Editing an antibody Fv against a bacterial nuclear transport factor 2 family protein

The target is a bacterial nuclear transport factor 2 family protein, with this sequence: MVQSNHPHAEAIEAAQQVLDDFMTAFNARDVKAWDATFNFPSVRLASGKMVIIRPGDHKAEMFGRGPLAEWDHSAWARRAVVHAGDDKVHLDTRFTRYRADGSVIGGFDSIYVITCEGGHWGVKIRSSYAP

The starting antibody Fv, numbered sequentially along each chain, is: VH: EVQLVQSGRGLVRPGGSLRLSCAASGFTFSDHAMSWVRQGPGMGLEWVSTIYDIGSYTYYVDSVKGRFTISRDNSKDTLFLHMTSLRAEDTAVYYCAKVSGRIVPFNAFDSWGQGTLVTVSS VL: DIVMTQSPSTLSASVGDRVTITCRASQSVDNSLAWYQQKPGKAPKLLMYKTSTLETGVPSRFSGSGSGTEFTLTISSLQTDDFATYYCQKRYLFRYTFGPGTKVEIK

Computed backbone of the complex, before any changes:
Amino acid sequence: MVQSNHPHAEAIEAAQQVLDDFMTAFNARDVKAWDATFNFPSVRLASGKMVIIRPGDHKAEMFGRGPLAEWDHSAWARRAVVHAGDDKVHLDTRFTRYRADGSVIGGFDSIYVITCEGGHWGVKIRSSYAP
Amino acid sequence: EVQLVQSGRGLVRPGGSLRLSCAASGFTFSDHAMSWVRQGPGMGLEWVSTIYDIGSYTYYVDSVKGRFTISRDNSKDTLFLHMTSLRAEDTAVYYCAKVSGRIVPFNAFDSWGQGTLVTVSS
Amino acid sequence: DIVMTQSPSTLSASVGDRVTITCRASQSVDNSLAWYQQKPGKAPKLLMYKTSTLETGVPSRFSGSGSGTEFTLTISSLQTDDFATYYCQKRYLFRYTFGPGTKVEIK
Repeated sequence: MVQSNHPHAEAIEAAQQVLDDFMTAFNARDVKAWDATFNFPSVRLASGKMVIIRPGDHKAEMFGRGPLAEWDHSAWARRAVVHAGDDKVHLDTRFTRYRADGSVIGGFDSIYVITCEGGHWGVKIRSSYAP
Repeated sequence: EVQLVQSGRGLVRPGGSLRLSCAASGFTFSDHAMSWVRQGPGMGLEWVSTIYDIGSYTYYVDSVKGRFTISRDNSKDTLFLHMTSLRAEDTAVYYCAKVSGRIVPFNAFDSWGQGTLVTVSS
Repeated sequence: DIVMTQSPSTLSASVGDRVTITCRASQSVDNSLAWYQQKPGKAPKLLMYKTSTLETGVPSRFSGSGSGTEFTLTISSLQTDDFATYYCQKRYLFRYTFGPGTKVEIK
């Protein structure tokens, strides 16, 4: 049952589901599934750079290269709702990257903005604190 | 009240083609992902395909990739499954189903059509 | 992809019995598991989603629990209307997988 007495409970559930799907798709290295968790154009602000991401910009070749060379999987460590409306949710997030042996590569704090556009919930903005 | 009313031809030879349709009412069709789920004679349920919102994202079970195409016409609140290169193992009752909530993709099928029997035989 | 199993495959029970059906997933899953009831010749009916949330109109004798790889559907006191086949279902990577089903028969 999707009825709730909490303000914006449906939107909050949707946003949390988007982040579950995001992490599952990324860990599976499934670019098509990962793209489905975005609302394009999607903006990423990290390391002083603003990048506008469009359909087709994510490539399977990204896995196993550069910052992902030693990466095996990630997990959410925190996903706290900061603000919610009927069609937009801001979340304070942290995820941890792990190597195949389970050792930690690093933890990454971000604000994720999840929007509902044309009935589709997806990641619209990420503001991240990455090394 | 949510209603999903199915139509389509039910008998085809191996290698043939068939187009199923499912007319929706009682909800805002464009807000929801829609799916096809099939059930072979005496068999369990098998998910076939899902399409959501404006038709930008489609997913298929591996056994039908390249042969089946899911589509929707949001102006007519209608879901379609175009099946080609049909095989005996595609024989099943095909159900259209509504994905729950307005959240796409979401986790359950909360309304189902009556089913259309598709028989693939010589 | 996720492989789903159910146990038992068939269950014989009497009106009033407590019935428990188990669904196992090949990988750890979140709270996206659903349960369906199907009677012969009819479309499936959603009973439960997110593991333990009852669909509107479903009697309170139905309950669900579980996490990770193991989930259960419990009928606290079986009624004549409950003799049917029950399927679990999981979504993973935007694909859906059903368990093979558990048939609940009158003893």

All structures and outcomes here are computed predictions about the binding interface, not measurements.

The first design makes heavy-chain D53->S in CDR-H2, which is expected to leave binding about unchanged. D53 only grazes the target's G118, G119 and H120, and serine only grazes G119. With so little contact, the negative charge probably contributes little. The starting Fv remains the working design.

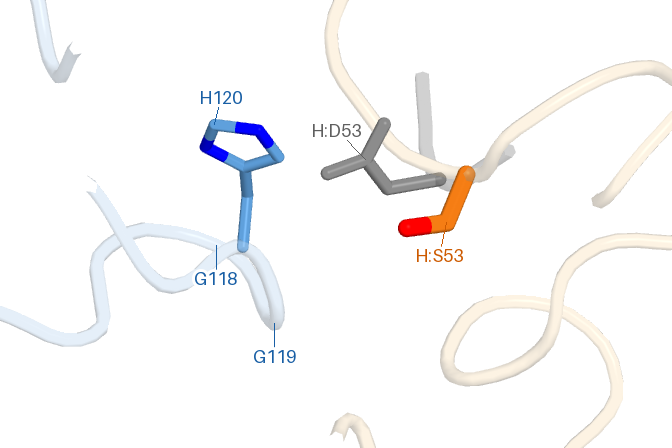
Heavy-chain D53->S, with the old side chain in gray, the new one in orange and target G118, G119 and H120 in blue. Throughout, dashed lines are the polar contacts of just the one model drawn; the text counts only contacts that most of the models share.

Following heavy-chain D31->L in CDR-H1 together with heavy-chain D53->L, the target is predicted to be bound less well. Both aspartates lie at the edge of the interface, brushing target G119. The variant yields no reliable pose, so contacts cannot explain the loss or assign it to either leucine. Both edits are dropped.

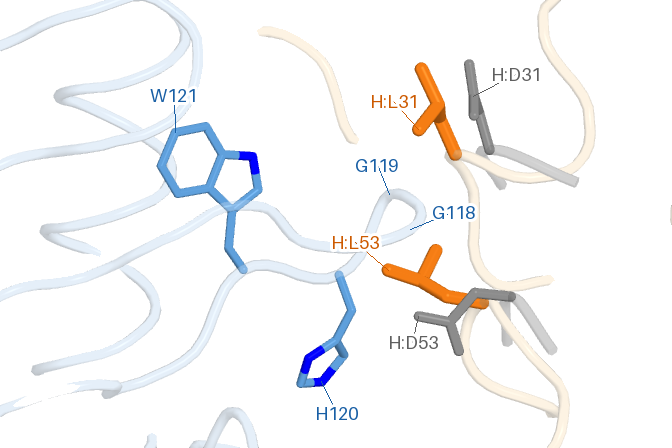
Heavy-chain D31->L and D53->L near target G118, G119, H120 and W121.

Heavy-chain Y59->F, in CDR-H2, is predicted to be highly beneficial for binding. Tyrosine rests against target K32 alone, while phenylalanine also reaches A33 and A36 on the same helix. Alanines offer only methyl groups, which plausibly suit a ring without a polar hydroxyl. Light-chain R95 also gains a salt bridge with target D30. This becomes the working design.

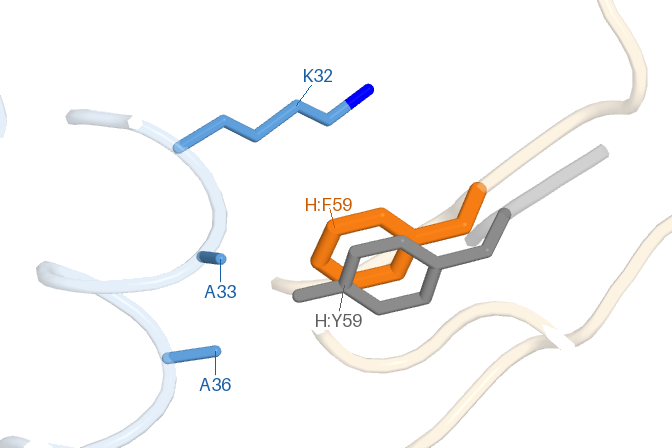
Heavy-chain Y59->F beside target K32, A33 and A36.

Pairing heavy-chain F106->Y in CDR-H3 with light-chain D30->Y in CDR-L1 is expected to weaken the complex greatly. Heavy-chain residue 106 trades a glancing contact with target Q17 for equally faint ones with H120 and W121. Light-chain Y30 replaces a negative charge near target D20, packs against D20 and D21, and hydrogen bonds to D21. That looks attractive, and although light-chain L93 loses target A28, the contacts do not account for so large a drop. Neither edit can be singled out, and neither is kept.

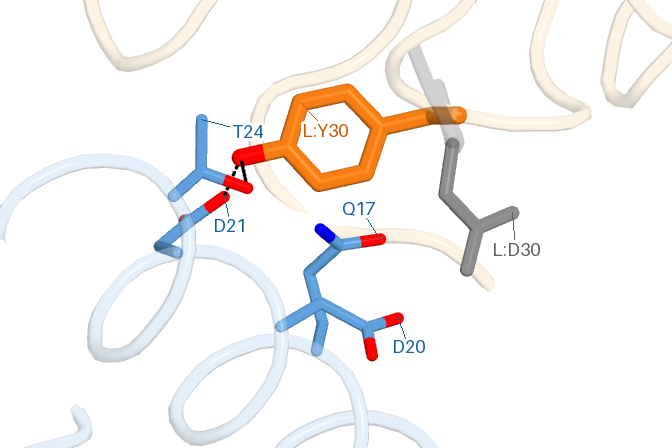
Light-chain D30->Y among target Q17, D20, D21 and T24.

With heavy-chain F59->L, the target is predicted to be bound far worse than by the working design. Leucine holds on to target K32 but loses A33 and A36. Being hydrophobic is apparently not enough, and the position seems to need the reach and flat face of a ring. F59 stays.

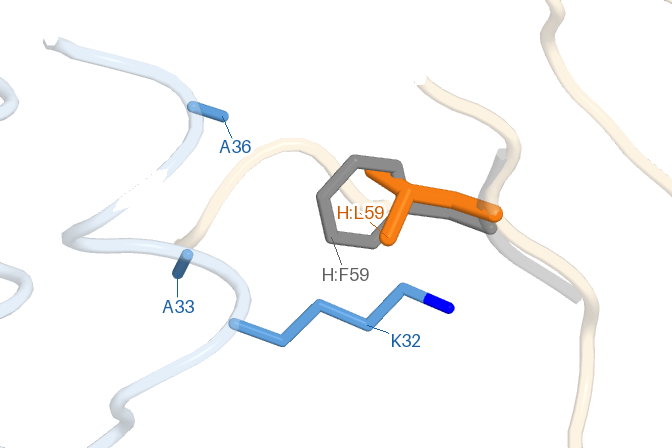
Heavy-chain F59->L beside target K32, A33 and A36.

In CDR-H3, heavy-chain I103->F and V104->Y together benefit predicted binding. The old side chains lie against target E10 and E13, respectively. In a shifted pose, F103 packs against target C116 and G119 and forms a backbone-to-backbone hydrogen bond with W121. Y104 contacts target Q17, V18, D21 and W121 and hydrogen bonds to D21.

The larger rings appear to fill space between a target helix and strand, though this design cannot divide the credit between them. Elsewhere, heavy-chain R102 gains a salt bridge with target E10, and heavy-chain F59 loses target A33. Both edits enter the working design.

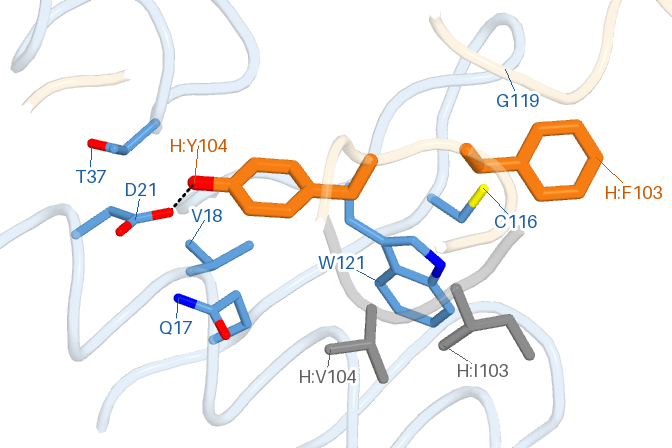
Heavy-chain I103->F and V104->Y near target Q17, V18, D21, C116, G119 and W121, with the old binder laid onto the new pose.

Light-chain F94->K, in CDR-L3, is expected to weaken the complex severely. Phenylalanine sits against target D21, A33, A36 and T37, and with lysine no dependable pose emerges. Lysine might seem a natural partner for D21, but it probably means losing the ring's packing and placing a charge on a largely nonpolar patch. F94 stays.

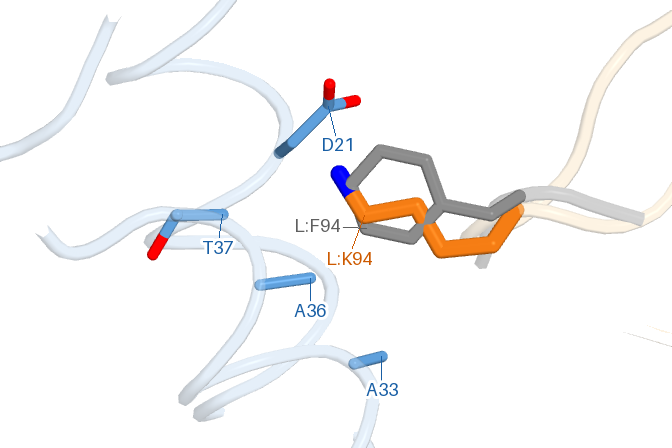
Light-chain F94->K near target D21, A33, A36 and T37, with the variant laid onto the earlier design's pose.

After light-chain L93->M, also in CDR-L3, the modelled binding is far worse. Both side chains touch target T24, A25 and A28, but methionine exchanges target A33 for D30. Farther away, heavy-chain F103 loses target G119 and its backbone bond with W121. Branched leucine may seat the antibody more precisely than flexible methionine does, so that a conservative edit is felt across the interface. L93 is retained.

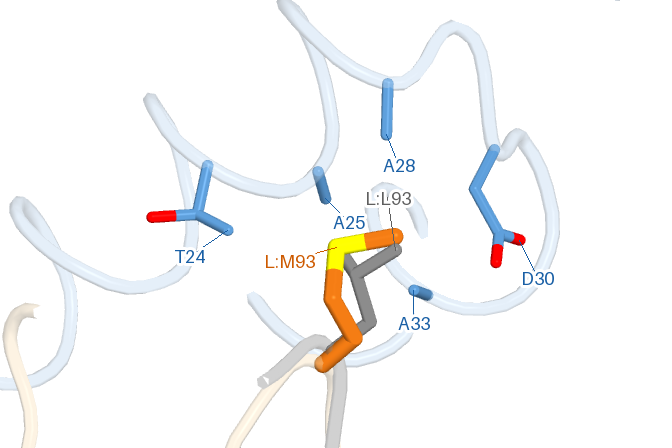
Light-chain L93->M among target T24, A25, A28, D30 and A33.

Heavy-chain Y104->L is predicted to be harmful to binding. The pose shifts, and leucine lies against target E10 and E13, giving up all of tyrosine's contacts, including the hydrogen bond to D21. Heavy-chain F103 also loses its backbone bond with target W121. A smaller aliphatic side chain seems unable to hold the loop in tyrosine's site. The edit is set aside.

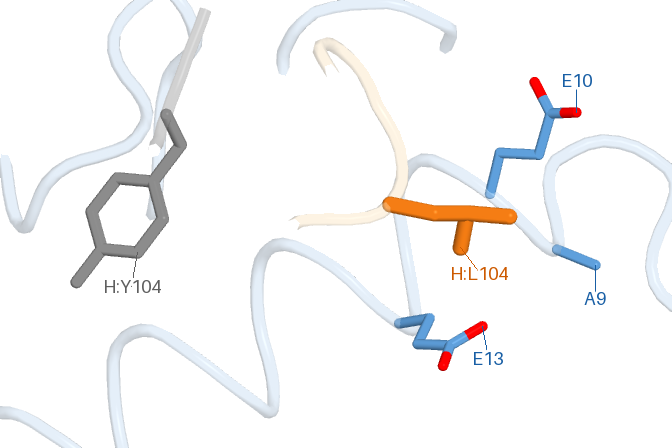
Heavy-chain Y104->L near target A9, E10 and E13, with the old binder laid onto the new pose.

Heavy-chain Y104->F is expected to weaken the complex. The ring still packs against target Q17, V18 and W121, but the contact and hydrogen bond with D21 disappear, as does the backbone bond from heavy-chain F103 to target W121. Since only a hydroxyl is removed, that group likely helps anchor the loop: here, unlike at heavy-chain position 59, it has a carboxylate partner. Y104 stays.

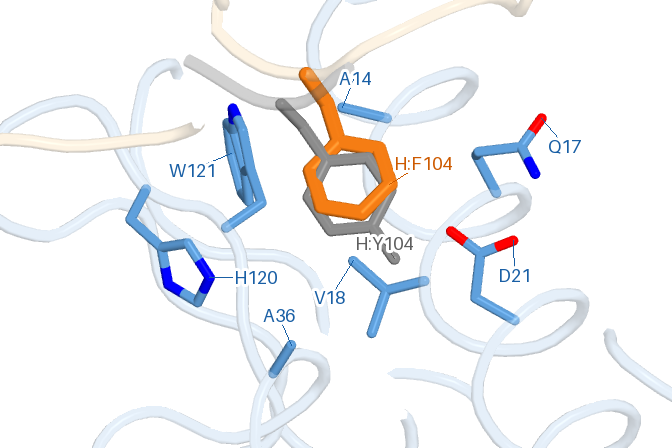
Heavy-chain Y104->F among target Q17, V18, D21 and W121.

Following light-chain Y49->H in the framework and light-chain T56->I in CDR-L2, the target is predicted to be bound about as well as before. Neither position makes a lasting contact with the target, before or after, so the new chemistry probably has nothing to act on. The working design is unchanged.

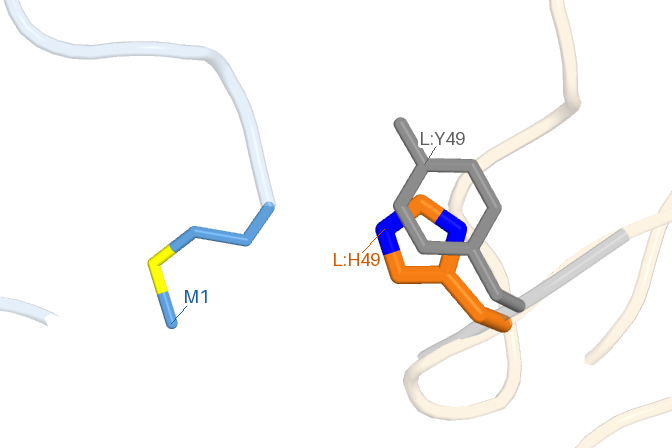
Light-chain Y49->H, shown with target M1.

On its own, light-chain T56->I is inconsequential for predicted binding. Isoleucine, like threonine, finds no steady partner on the target. This also suggests that the previous result was not two opposing effects cancelling. The edit is not carried forward.

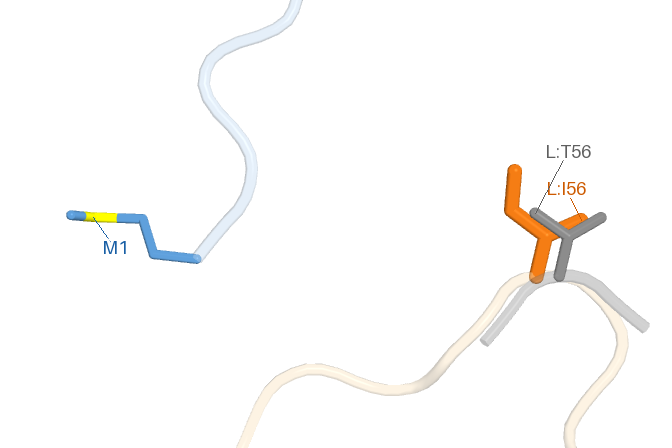
Light-chain T56->I, shown with target M1.

Heavy-chain F59->R is expected to weaken the complex greatly. Arginine still lies against target K32, but now brings a positive charge close to that lysine's own, and repulsion is a likely cost. The pose shifts, with heavy-chain Y52 losing target H120 and heavy-chain Y57 losing its hydrogen bond to the backbone of target D35. F59 is kept.

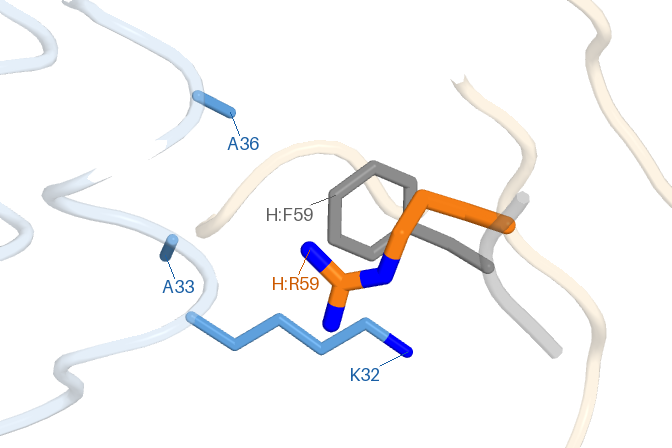
Heavy-chain F59->R beside target K32, A33 and A36.

With light-chain F94->Y, the target is predicted to be bound far less well. Tyrosine keeps target A33 but loses D21, A36 and T37. Heavy-chain Y57 and F103 also lose their hydrogen bonds to the target's backbone. Taken with the lysine result, this suggests a snug site that tolerates neither a charge nor an added hydroxyl. F94 remains.

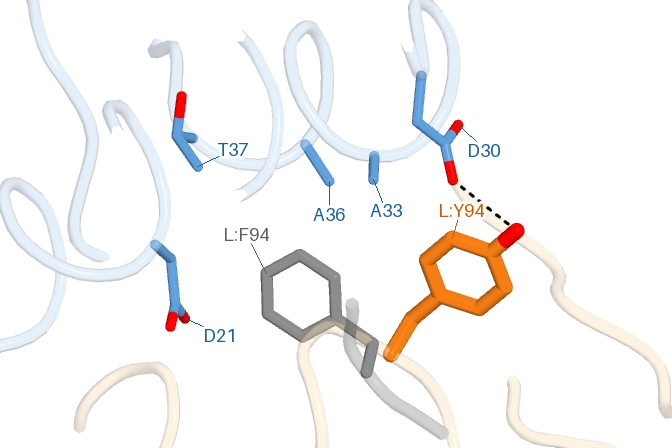
Light-chain F94->Y among target D21, D30, A33, A36 and T37.

Combining heavy-chain Y104->T with light-chain R91->N in CDR-L3 is very harmful to predicted binding. In a shifted pose, threonine retains only target Q17. Asparagine makes no steady contact, where arginine forms a salt bridge with target D21. That aspartate thus loses two polar partners at once, a plausible cause, though the share of each edit is unknown. Both are dropped.

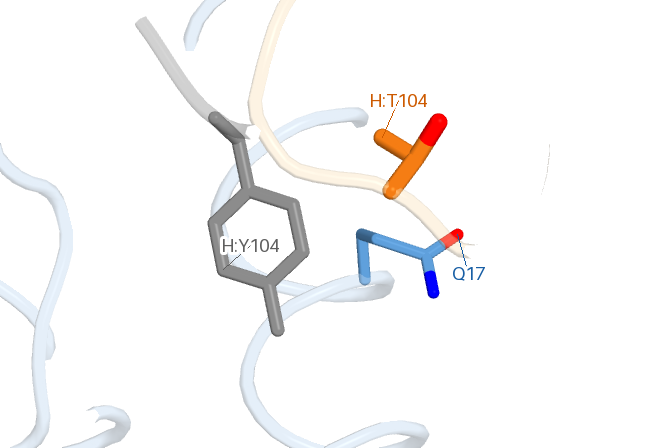
Heavy-chain Y104->T near target Q17, with the old binder laid onto the new pose.

Light-chain E55->N, in CDR-L2, is expected to leave binding much as it is. Neither side chain holds a contact with the target, so removing this charge presumably changes little at the interface. The working design keeps E55.

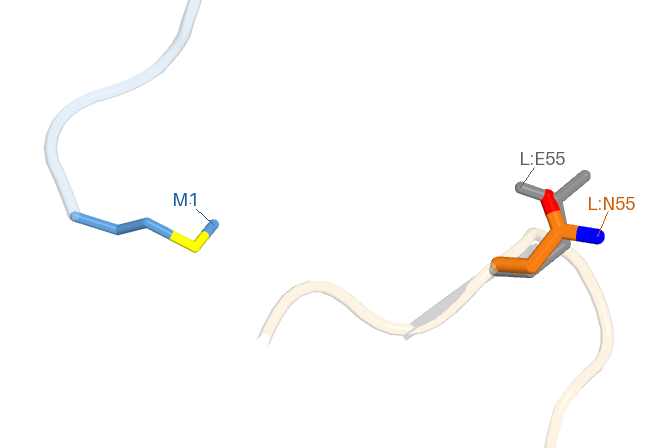
Light-chain E55->N, shown with target M1.

Following heavy-chain Y52->F, in CDR-H2, the target is predicted to be bound better. Phenylalanine keeps tyrosine's contact with target H120 and adds A36. Heavy-chain F59 regains target A33 and heavy-chain Y104 picks up target H120, although heavy-chain R102 loses its salt bridge with target E10. As at heavy-chain position 59, shedding a hydroxyl seems to let a ring settle against the alanine-bearing helix. The edit joins the working design.

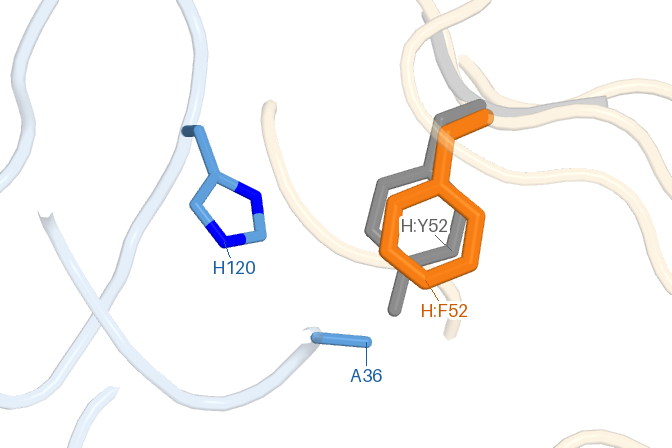
Heavy-chain Y52->F beside target A36 and H120.

The best design overall carries heavy-chain Y52->F, Y59->F, I103->F and V104->Y, with the light chain unchanged. It has a confidently modelled interface and is predicted to bind far better than the starting Fv.

Its sequence is: VH: EVQLVQSGRGLVRPGGSLRLSCAASGFTFSDHAMSWVRQGPGMGLEWVSTIFDIGSYTFYVDSVKGRFTISRDNSKDTLFLHMTSLRAEDTAVYYCAKVSGRFYPFNAFDSWGQGTLVTVSS VL: DIVMTQSPSTLSASVGDRVTITCRASQSVDNSLAWYQQKPGKAPKLLMYKTSTLETGVPSRFSGSGSGTEFTLTISSLQTDDFATYYCQKRYLFRYTFGPGTKVEIK

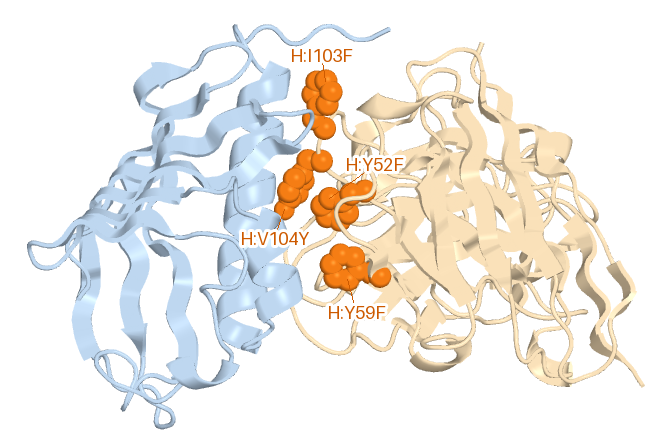
The whole final complex, with the target in pale blue, the binder in pale orange and the side chains that differ from the start as orange spheres.

Against this target, the predictions favor closely fitted nonpolar side chains on the helical surface around A33 and A36: phenylalanine at heavy-chain 52 and 59 and light-chain 94, and leucine at light-chain 93. In CDR-H3 they favor heavy-chain F103 and Y104 together, with the first against the target's strand at C116 and W121 and the second offering both a ring and a hydrogen bond to target D21. The best design also keeps salt bridges from light-chain R91 to target D21 and from light-chain K50 to target E13, though neither is tested alone.

The predictions disfavor hydroxyls on those three rings near target A36, positive charges at heavy-chain 59 or light-chain 94, leucine in place of the rings at heavy-chain 59 or 104, and methionine at light-chain 93. Edits at light-chain 49, 55 and 56, which have no steady contact, offer no predicted gain. The choice between phenylalanine and tyrosine matters repeatedly, and among the positions tested singly, the hydroxyl is favored only where it bonds to target D21.